# A nanobody against a Gfo/Idh/MocA oxidoreductase

How can a protein grip a surface where oily side chains lie among amides, acids and exposed backbone? Covering the nonpolar parts frees water, but every polar group buried along with them needs a new partner. This is the problem posed by our target, a Gfo/Idh/MocA family oxidoreductase from unclassified Caldilineaceae, possibly a single domain of it.

Target sequence: MTLRAGIVGCGGISRAHATAYANLEGVTLSALCDINPKALNTRADEHDVSARYTDYEKMFRQEELDVISVCTHAPLHGPVAIAAARHGVNVLSEKPLSVDLQTADKMLAA

Starting nanobody: DVQLVESGGGLVQPGGSLRLSCAASESISGILDMAWYRQGPGEQRELVAVIFINGLARYADSVKGRFTISRDNAKNMVYLLMSNLRPEDTAVYYCNRDFGDPWGQGTQVTVSS

All structures and binding changes here are computed predictions, not laboratory observations. Residues are numbered sequentially along each chain, without an antibody numbering scheme. Each candidate adds substitutions to the template, the best binder so far, and is compared with it.

At the outset, binder framework residues Y37, R45 and W103 gather around target E25, while L47 and A60 meet target M1. CDR2 lies across target L3, D66, V67 and N90.

## The CDR loops and the target's nonpolar patch

Q: Binder S29 and L32 in CDR1 make no steady contact. F99 in CDR3 packs against target L3, L24 and V27, and its backbone hydrogen-bonds to that of E25. What comes of S29A, L32M and F99K?

A: The candidate is expected to be a weaker binder, so the template stays. No reliable pose emerges. Putting a charge where a ring covered nonpolar residues may be costly, though the substitutions cannot be separated.

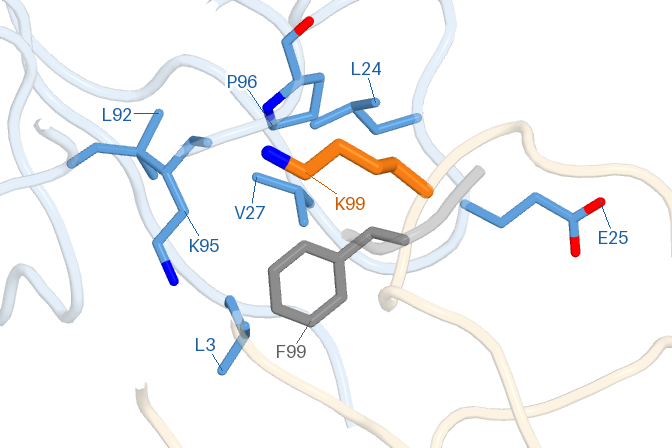
F99K laid onto the earlier pose near target L3, L24, E25 and V27, with the old side chain gray, the new one orange and the target blue. Only one of the repeated predictions is pictured each time, with dashes for its possible hydrogen bonds; some don't hold up in repeat predictions, and the text doesn't count them.

Q: Binder D33 in CDR1 has no steady partner, R58 in CDR2 touches target M1 and forms a salt bridge with D66, and F99 is as before. How do D33F, R58M and F99V fare?

A: Predicted affinity rises, and this becomes the template. The pose shifts: F33 covers target A20, Y21, L24 and V27, M58 rests on L3 and D66, and V99 only grazes N23. Binder L32 and Y37 gain packing, while L47, V50 and F52 lose some. Plausibly, CDR1 takes over the nonpolar patch from CDR3.

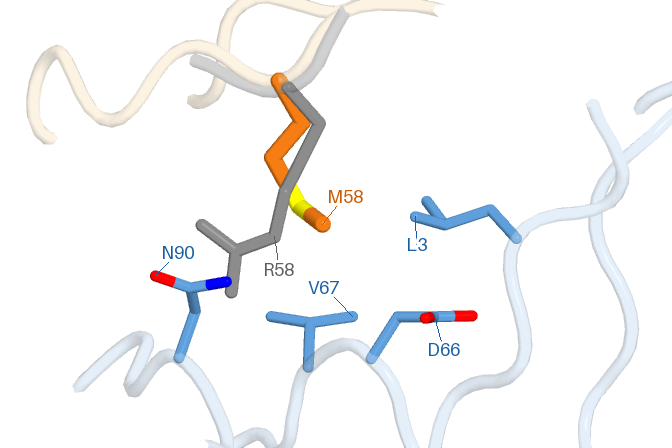
R58M, with the old binder laid onto the new pose, near target L3, D66, V67 and N90.

Q: Binder L32 now lies against target H17 and L92, and Y59 in CDR2 brushes M1. What about L32F with Y59K?

A: The predicted effect is negative, and neither is kept. F32 adds target A20 and Y21 to its partners, while K59 still brushes M1. The contacts do not explain the loss, a reminder that touching more need not mean fitting better.

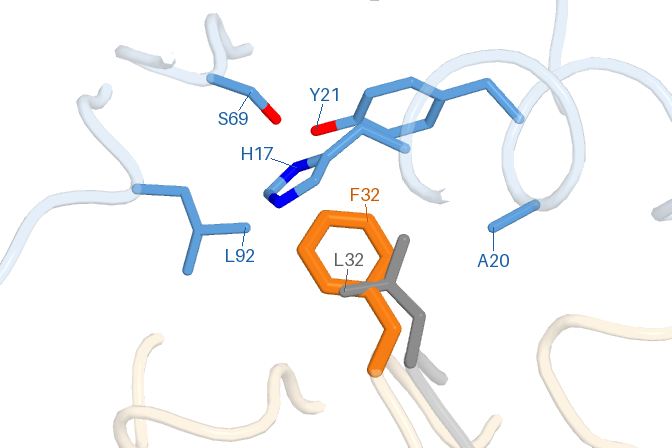
L32F beside target H17, A20, Y21 and L92.

Q: Binder F33 sits on target A20, Y21, L24 and V27, and I53 in CDR2 just reaches L92. What happens with F33Y and I53K?

A: The candidate is predicted to bind much more weakly and is set aside. The model cannot place it with confidence. A hydroxyl and a charge both arrive near nonpolar surface, and either might be hard to strip of water.

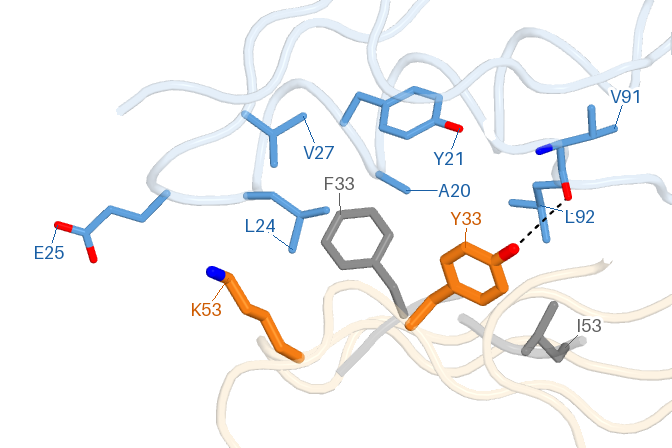
F33Y and I53K with target A20, Y21, L24, V27 and L92.

## CDR3 at the helix end, CDR2 on the strands

Q: In CDR3, binder V99 and G100 skim target N23 and L24, respectively. What do V99K and G100N do?

A: Predicted affinity rises sharply, and both enter the template. K99 packs against target N23 and forms a backbone-to-backbone hydrogen bond with it, while N100 touches N23 lightly. Smaller contacts rearrange elsewhere, with binder F33 reaching target L92 and L47 losing its hydrogen bond to M1.

Lysine at 99 appeared earlier in an unfavorable candidate, but its companions differed and the template had that position facing nonpolar residues. Here it faces a polar helix end, which probably suits it better, although N100 may share the credit.

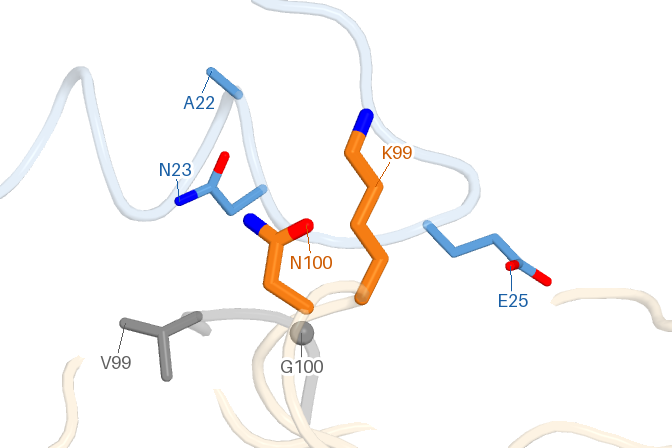
V99K and G100N, with the old binder laid onto the new pose, near target A22, N23 and E25.

Q: Binder F52 in CDR2 covers target V67 and L92, M58 spans L3, D66, V67 and N90, and N100 grazes N23. Where do F52I, M58F and N100L lead?

A: The combination is computed to be strongly unfavorable and is dropped. Neither I52 nor F58 holds target V67, binder F33 loses L92, and L100 remains marginal. Poorer coverage of the strands is a likely contributor.

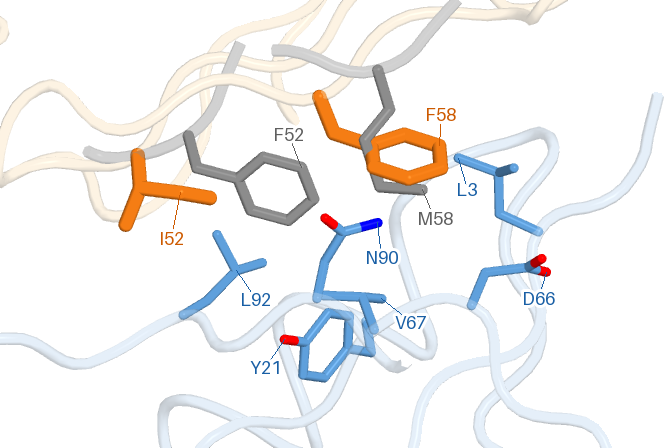
M58F and F52I with target L3, D66, V67, N90 and L92.

Q: Binder L56 in CDR2 leans on target N90, and D98 in CDR3 on N23. What follows from L56G and D98N?

A: This candidate is expected to be a weaker binder, leaving the template unchanged. G56 has no steady contact, whereas N98 still meets N23. The lost leucine packing, the lost charge or both could be responsible.

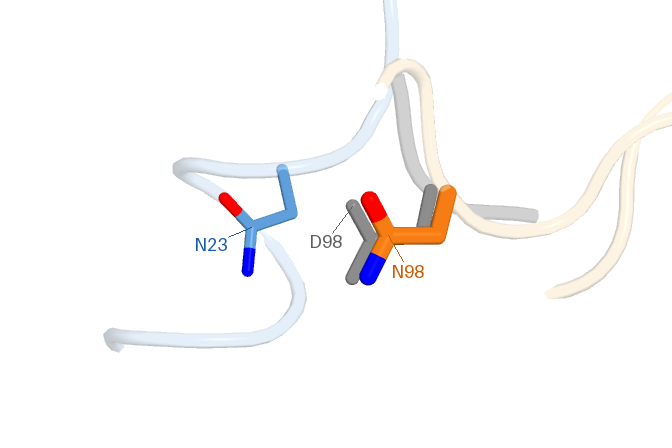
D98N next to target N23.

## Around target L24

Q: Binder F33 currently contacts target A20, Y21, L24 and L92. What does F33M do on its own?

A: The predicted effect is positive, and M33 is carried forward. It keeps A20, Y21 and L24 but gives up L92. The contacts alone do not account for the gain; a flexible nonpolar chain may settle against the helix more easily than a rigid ring.

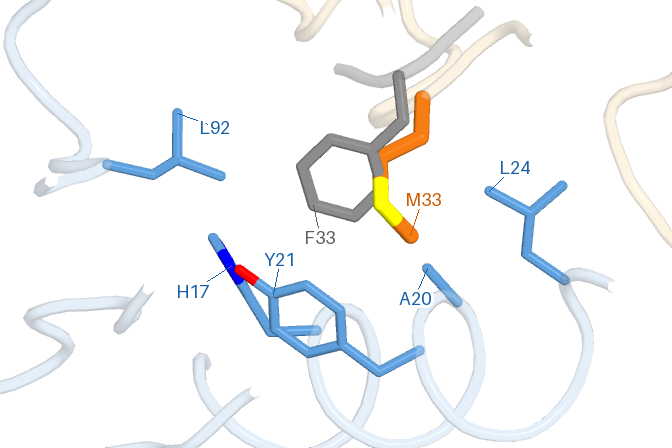
F33M among target A20, Y21, L24 and L92.

Q: Binder A35 in CDR1 packs against target L24, and D98 against N23. How do A35K and D98T turn out?

A: Predicted affinity falls steeply, with no trustworthy pose, and the template stands. A long, charged side chain probably fits badly where a methyl group met leucine, though losing the aspartate may also matter.

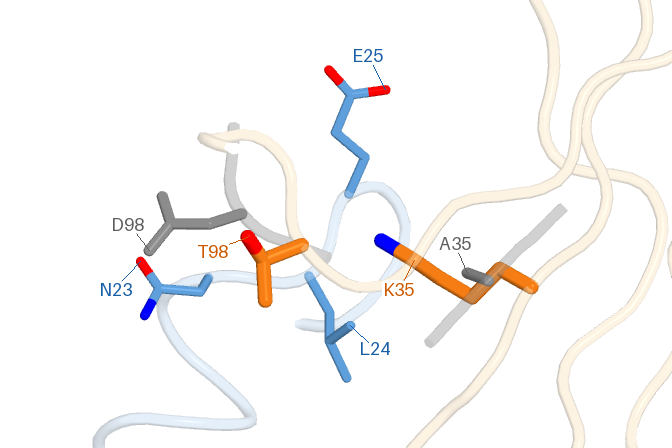
A35K and D98T near target N23, L24 and E25.

Q: Binder L56 rests on target N90, and R97 in CDR3 hardly reaches L24. What is the effect of L56I and R97S?

A: Predicted binding is about the same, so neither is adopted. I56 brushes target N90 and V91, and S97 stays marginal. Binder L32 trades target H17 for Y21, N54 loses L92, and D98 swaps its N23 packing for A20 contact and a backbone hydrogen bond to N23. These small exchanges may cancel.

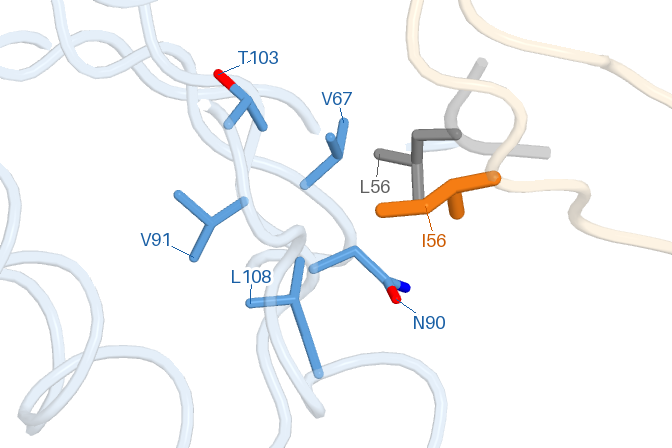
L56I near target V67, N90 and V91.

Q: Binder D98 still packs against target N23. What if the only substitution is D98G?

A: The candidate is predicted to bind more weakly, and D98 stays. G98 only skims target N23 and L24. Its binder neighbor K99 loses its N23 packing and its hydrogen bonds to the backbones of N23 and A22, the latter also present in the current template. Aspartate may therefore help hold the loop in shape, where glycine lets it loosen.

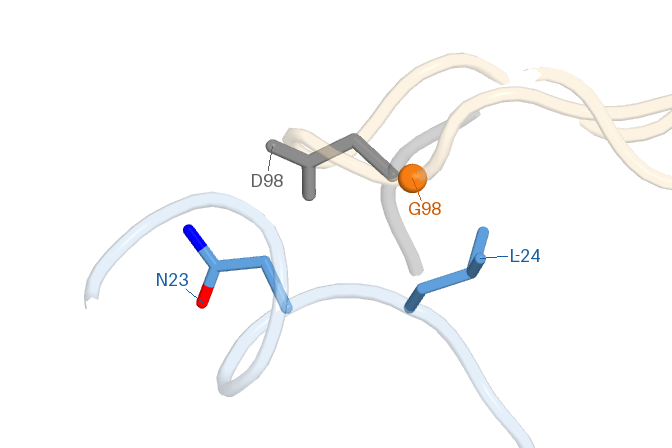
D98G beside target N23 and L24.

## The helix face and the rim near target L92

Q: Binder M33 covers target A20, Y21 and L24, while N54 in CDR2 lies on L92. What do M33L and N54D bring?

A: The predicted effect is neutral, and the template is retained. L33 keeps Y21 and L24 but loses A20. D54 stays on L92 and adds a hydrogen bond to the backbone of target S93. A small loss may offset a small gain, or both substitutions may simply be tolerated.

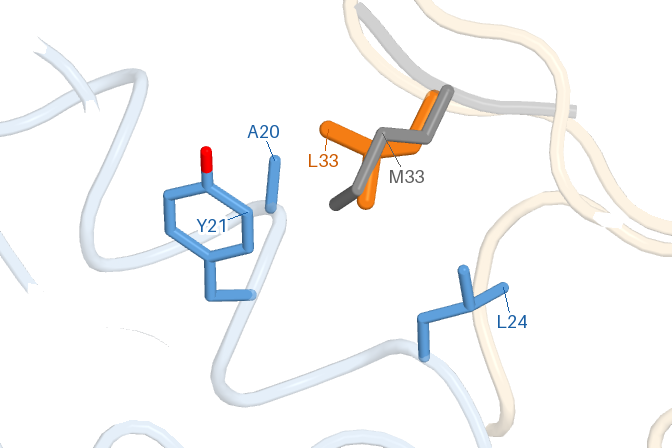
M33L against target A20, Y21 and L24.

Q: Binder N100 makes only glancing contact with target N23. Does N100Q matter?

A: Predicted affinity is essentially unchanged, and N100 remains. Q100 touches N23 just as lightly, suggesting that the length of the amide matters little at this edge.

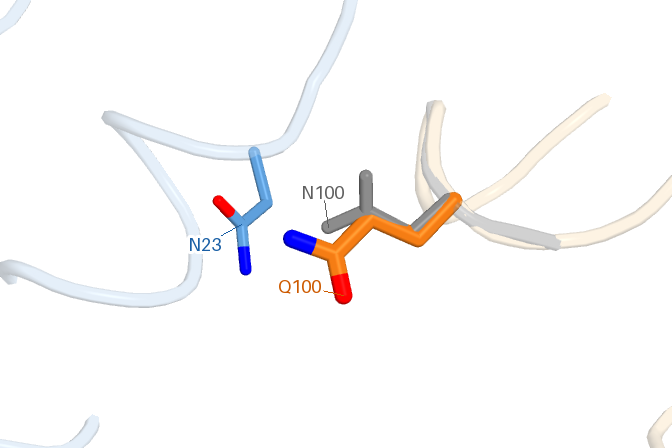
N100Q near target N23.

Q: Binder M33 lies on the A20, Y21 and L24 patch of the target, N54 on L92, and D98 on N23. What about M33K, N54F and D98Y together?

A: The candidate is expected to be a far weaker binder and is discarded. Its pose is uncertain, so the new contacts are unknown. A charge on the nonpolar patch is one suspect, and the bulky new rings are others.

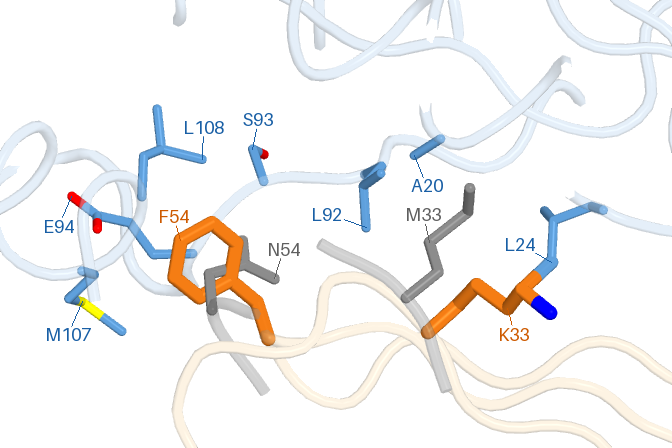
N54F and M33K with target A20, L24, L92 and S93.

Q: Binder K99 hydrogen-bonds to the backbones of target A22 and N23, N100 grazes N23, and M33 covers its usual patch. How do M33A, K99L and N100G compare?

A: They are computed to be unfavorable and are not kept. A33 scarcely reaches target L24, and L99 and G100 only brush N23. Binder A35 and V50 also lose packing, although D98 picks up target A20 and a backbone hydrogen bond to N23. Thinner nonpolar coverage and the missing K99 bonds probably both contribute.

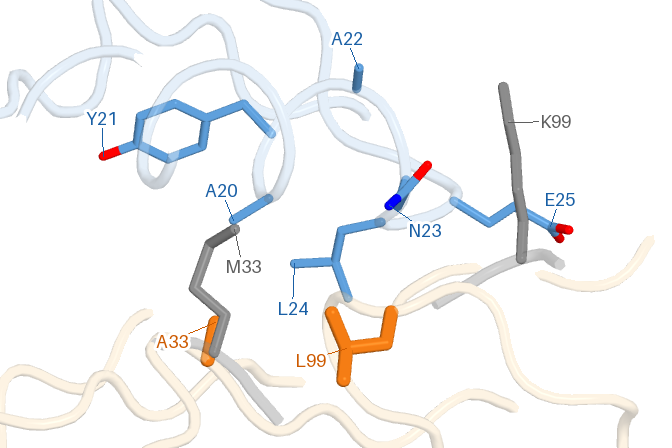
M33A and K99L with target A20, Y21, A22, N23 and L24.

## CDR2 and the strand surface

Q: Binder F52 contacts target V67 and L92, and M58 contacts L3, D66 and N90. What results from F52W and M58I?

A: The candidate is predicted to bind about as tightly, so the template holds. W52 keeps both partners and adds packing and a hydrogen bond with target Y21. I58 retains L3 and N90 but loses D66. There appears to be room for a larger ring at 52, with no net benefit in this pairing.

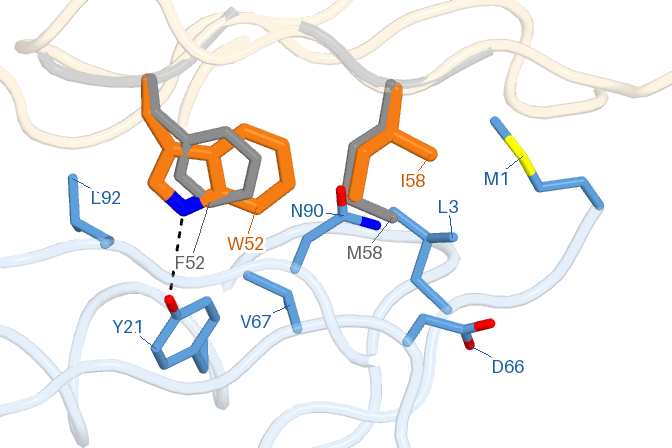
M58I and F52W with target L3, Y21, D66, V67, N90 and L92.

Q: Binder N54 rests on target L92, N96 in CDR3 just touches L24, and K99 bonds to A22 and N23. What comes of N54M, N96D and K99R?

A: Predicted affinity falls, and the candidate is passed over. M54 moves to target E94, D96 stays marginal, and R99 only grazes N23. Binder D98 again shifts to target A20 and a backbone hydrogen bond with N23. Arginine keeps the charge but not lysine's hydrogen bonds, so shape may matter, though the other substitutions cloud that reading.

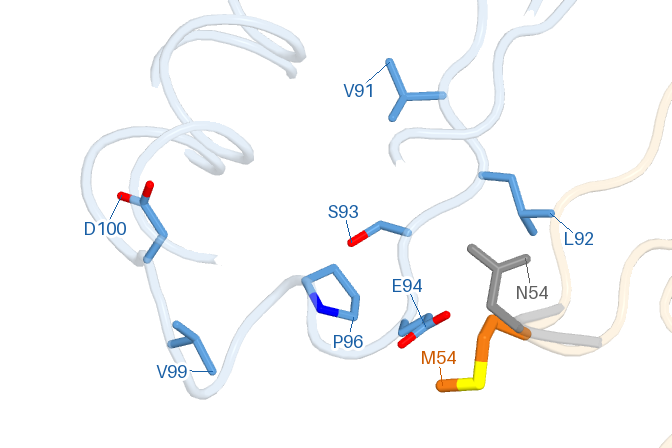
N54M near target L92, S93 and E94.

## What the target asks of a binder

The best design overall is the template produced by F33M, which differs from the start by D33M, R58M, F99K and G100N. It is predicted to bind much more tightly than the starting nanobody, and its modelled interface is confident.

Final nanobody: DVQLVESGGGLVQPGGSLRLSCAASESISGILMMAWYRQGPGEQRELVAVIFINGLAMYADSVKGRFTISRDNAKNMVYLLMSNLRPEDTAVYYCNRDKNDPWGQGTQVTVSS

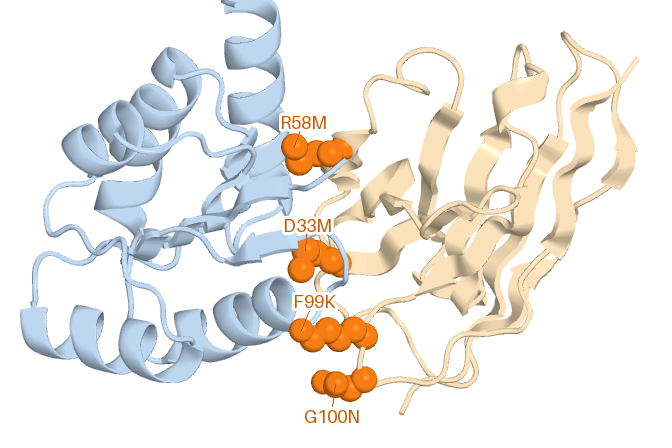
The final complex, with the target pale blue, the binder pale orange and the side chains that differ from the start as orange spheres.

The predictions favor nonpolar cover for target A20, Y21 and L24. Methionine at binder position 33 does better than phenylalanine, with leucine a possible alternative and L32 and a small A35 on either side. On the strands, they favor an aromatic ring at 52 over target V67 and L92, and an aliphatic chain at 58 over L3 and N90.

At the helix end, they favor D98 beside K99, which bonds to the backbones of target A22 and N23. Position 100 accepts asparagine or glutamine. Binder Y37, R45 and W103 hold target E25 in both the starting and final designs, and L47 meets M1, but none of them is tested by substitution.

The predictions argue against glycine at 98. Less certainly, because these substitutions come in combination, they also discourage lysine at 33, 35 or 53, alanine or tyrosine at 33, phenylalanine at 32 or 58, and leucine or arginine at 99. Overall, they favor nonpolar side chains that fit the central patch, with charged ones kept at its polar rim.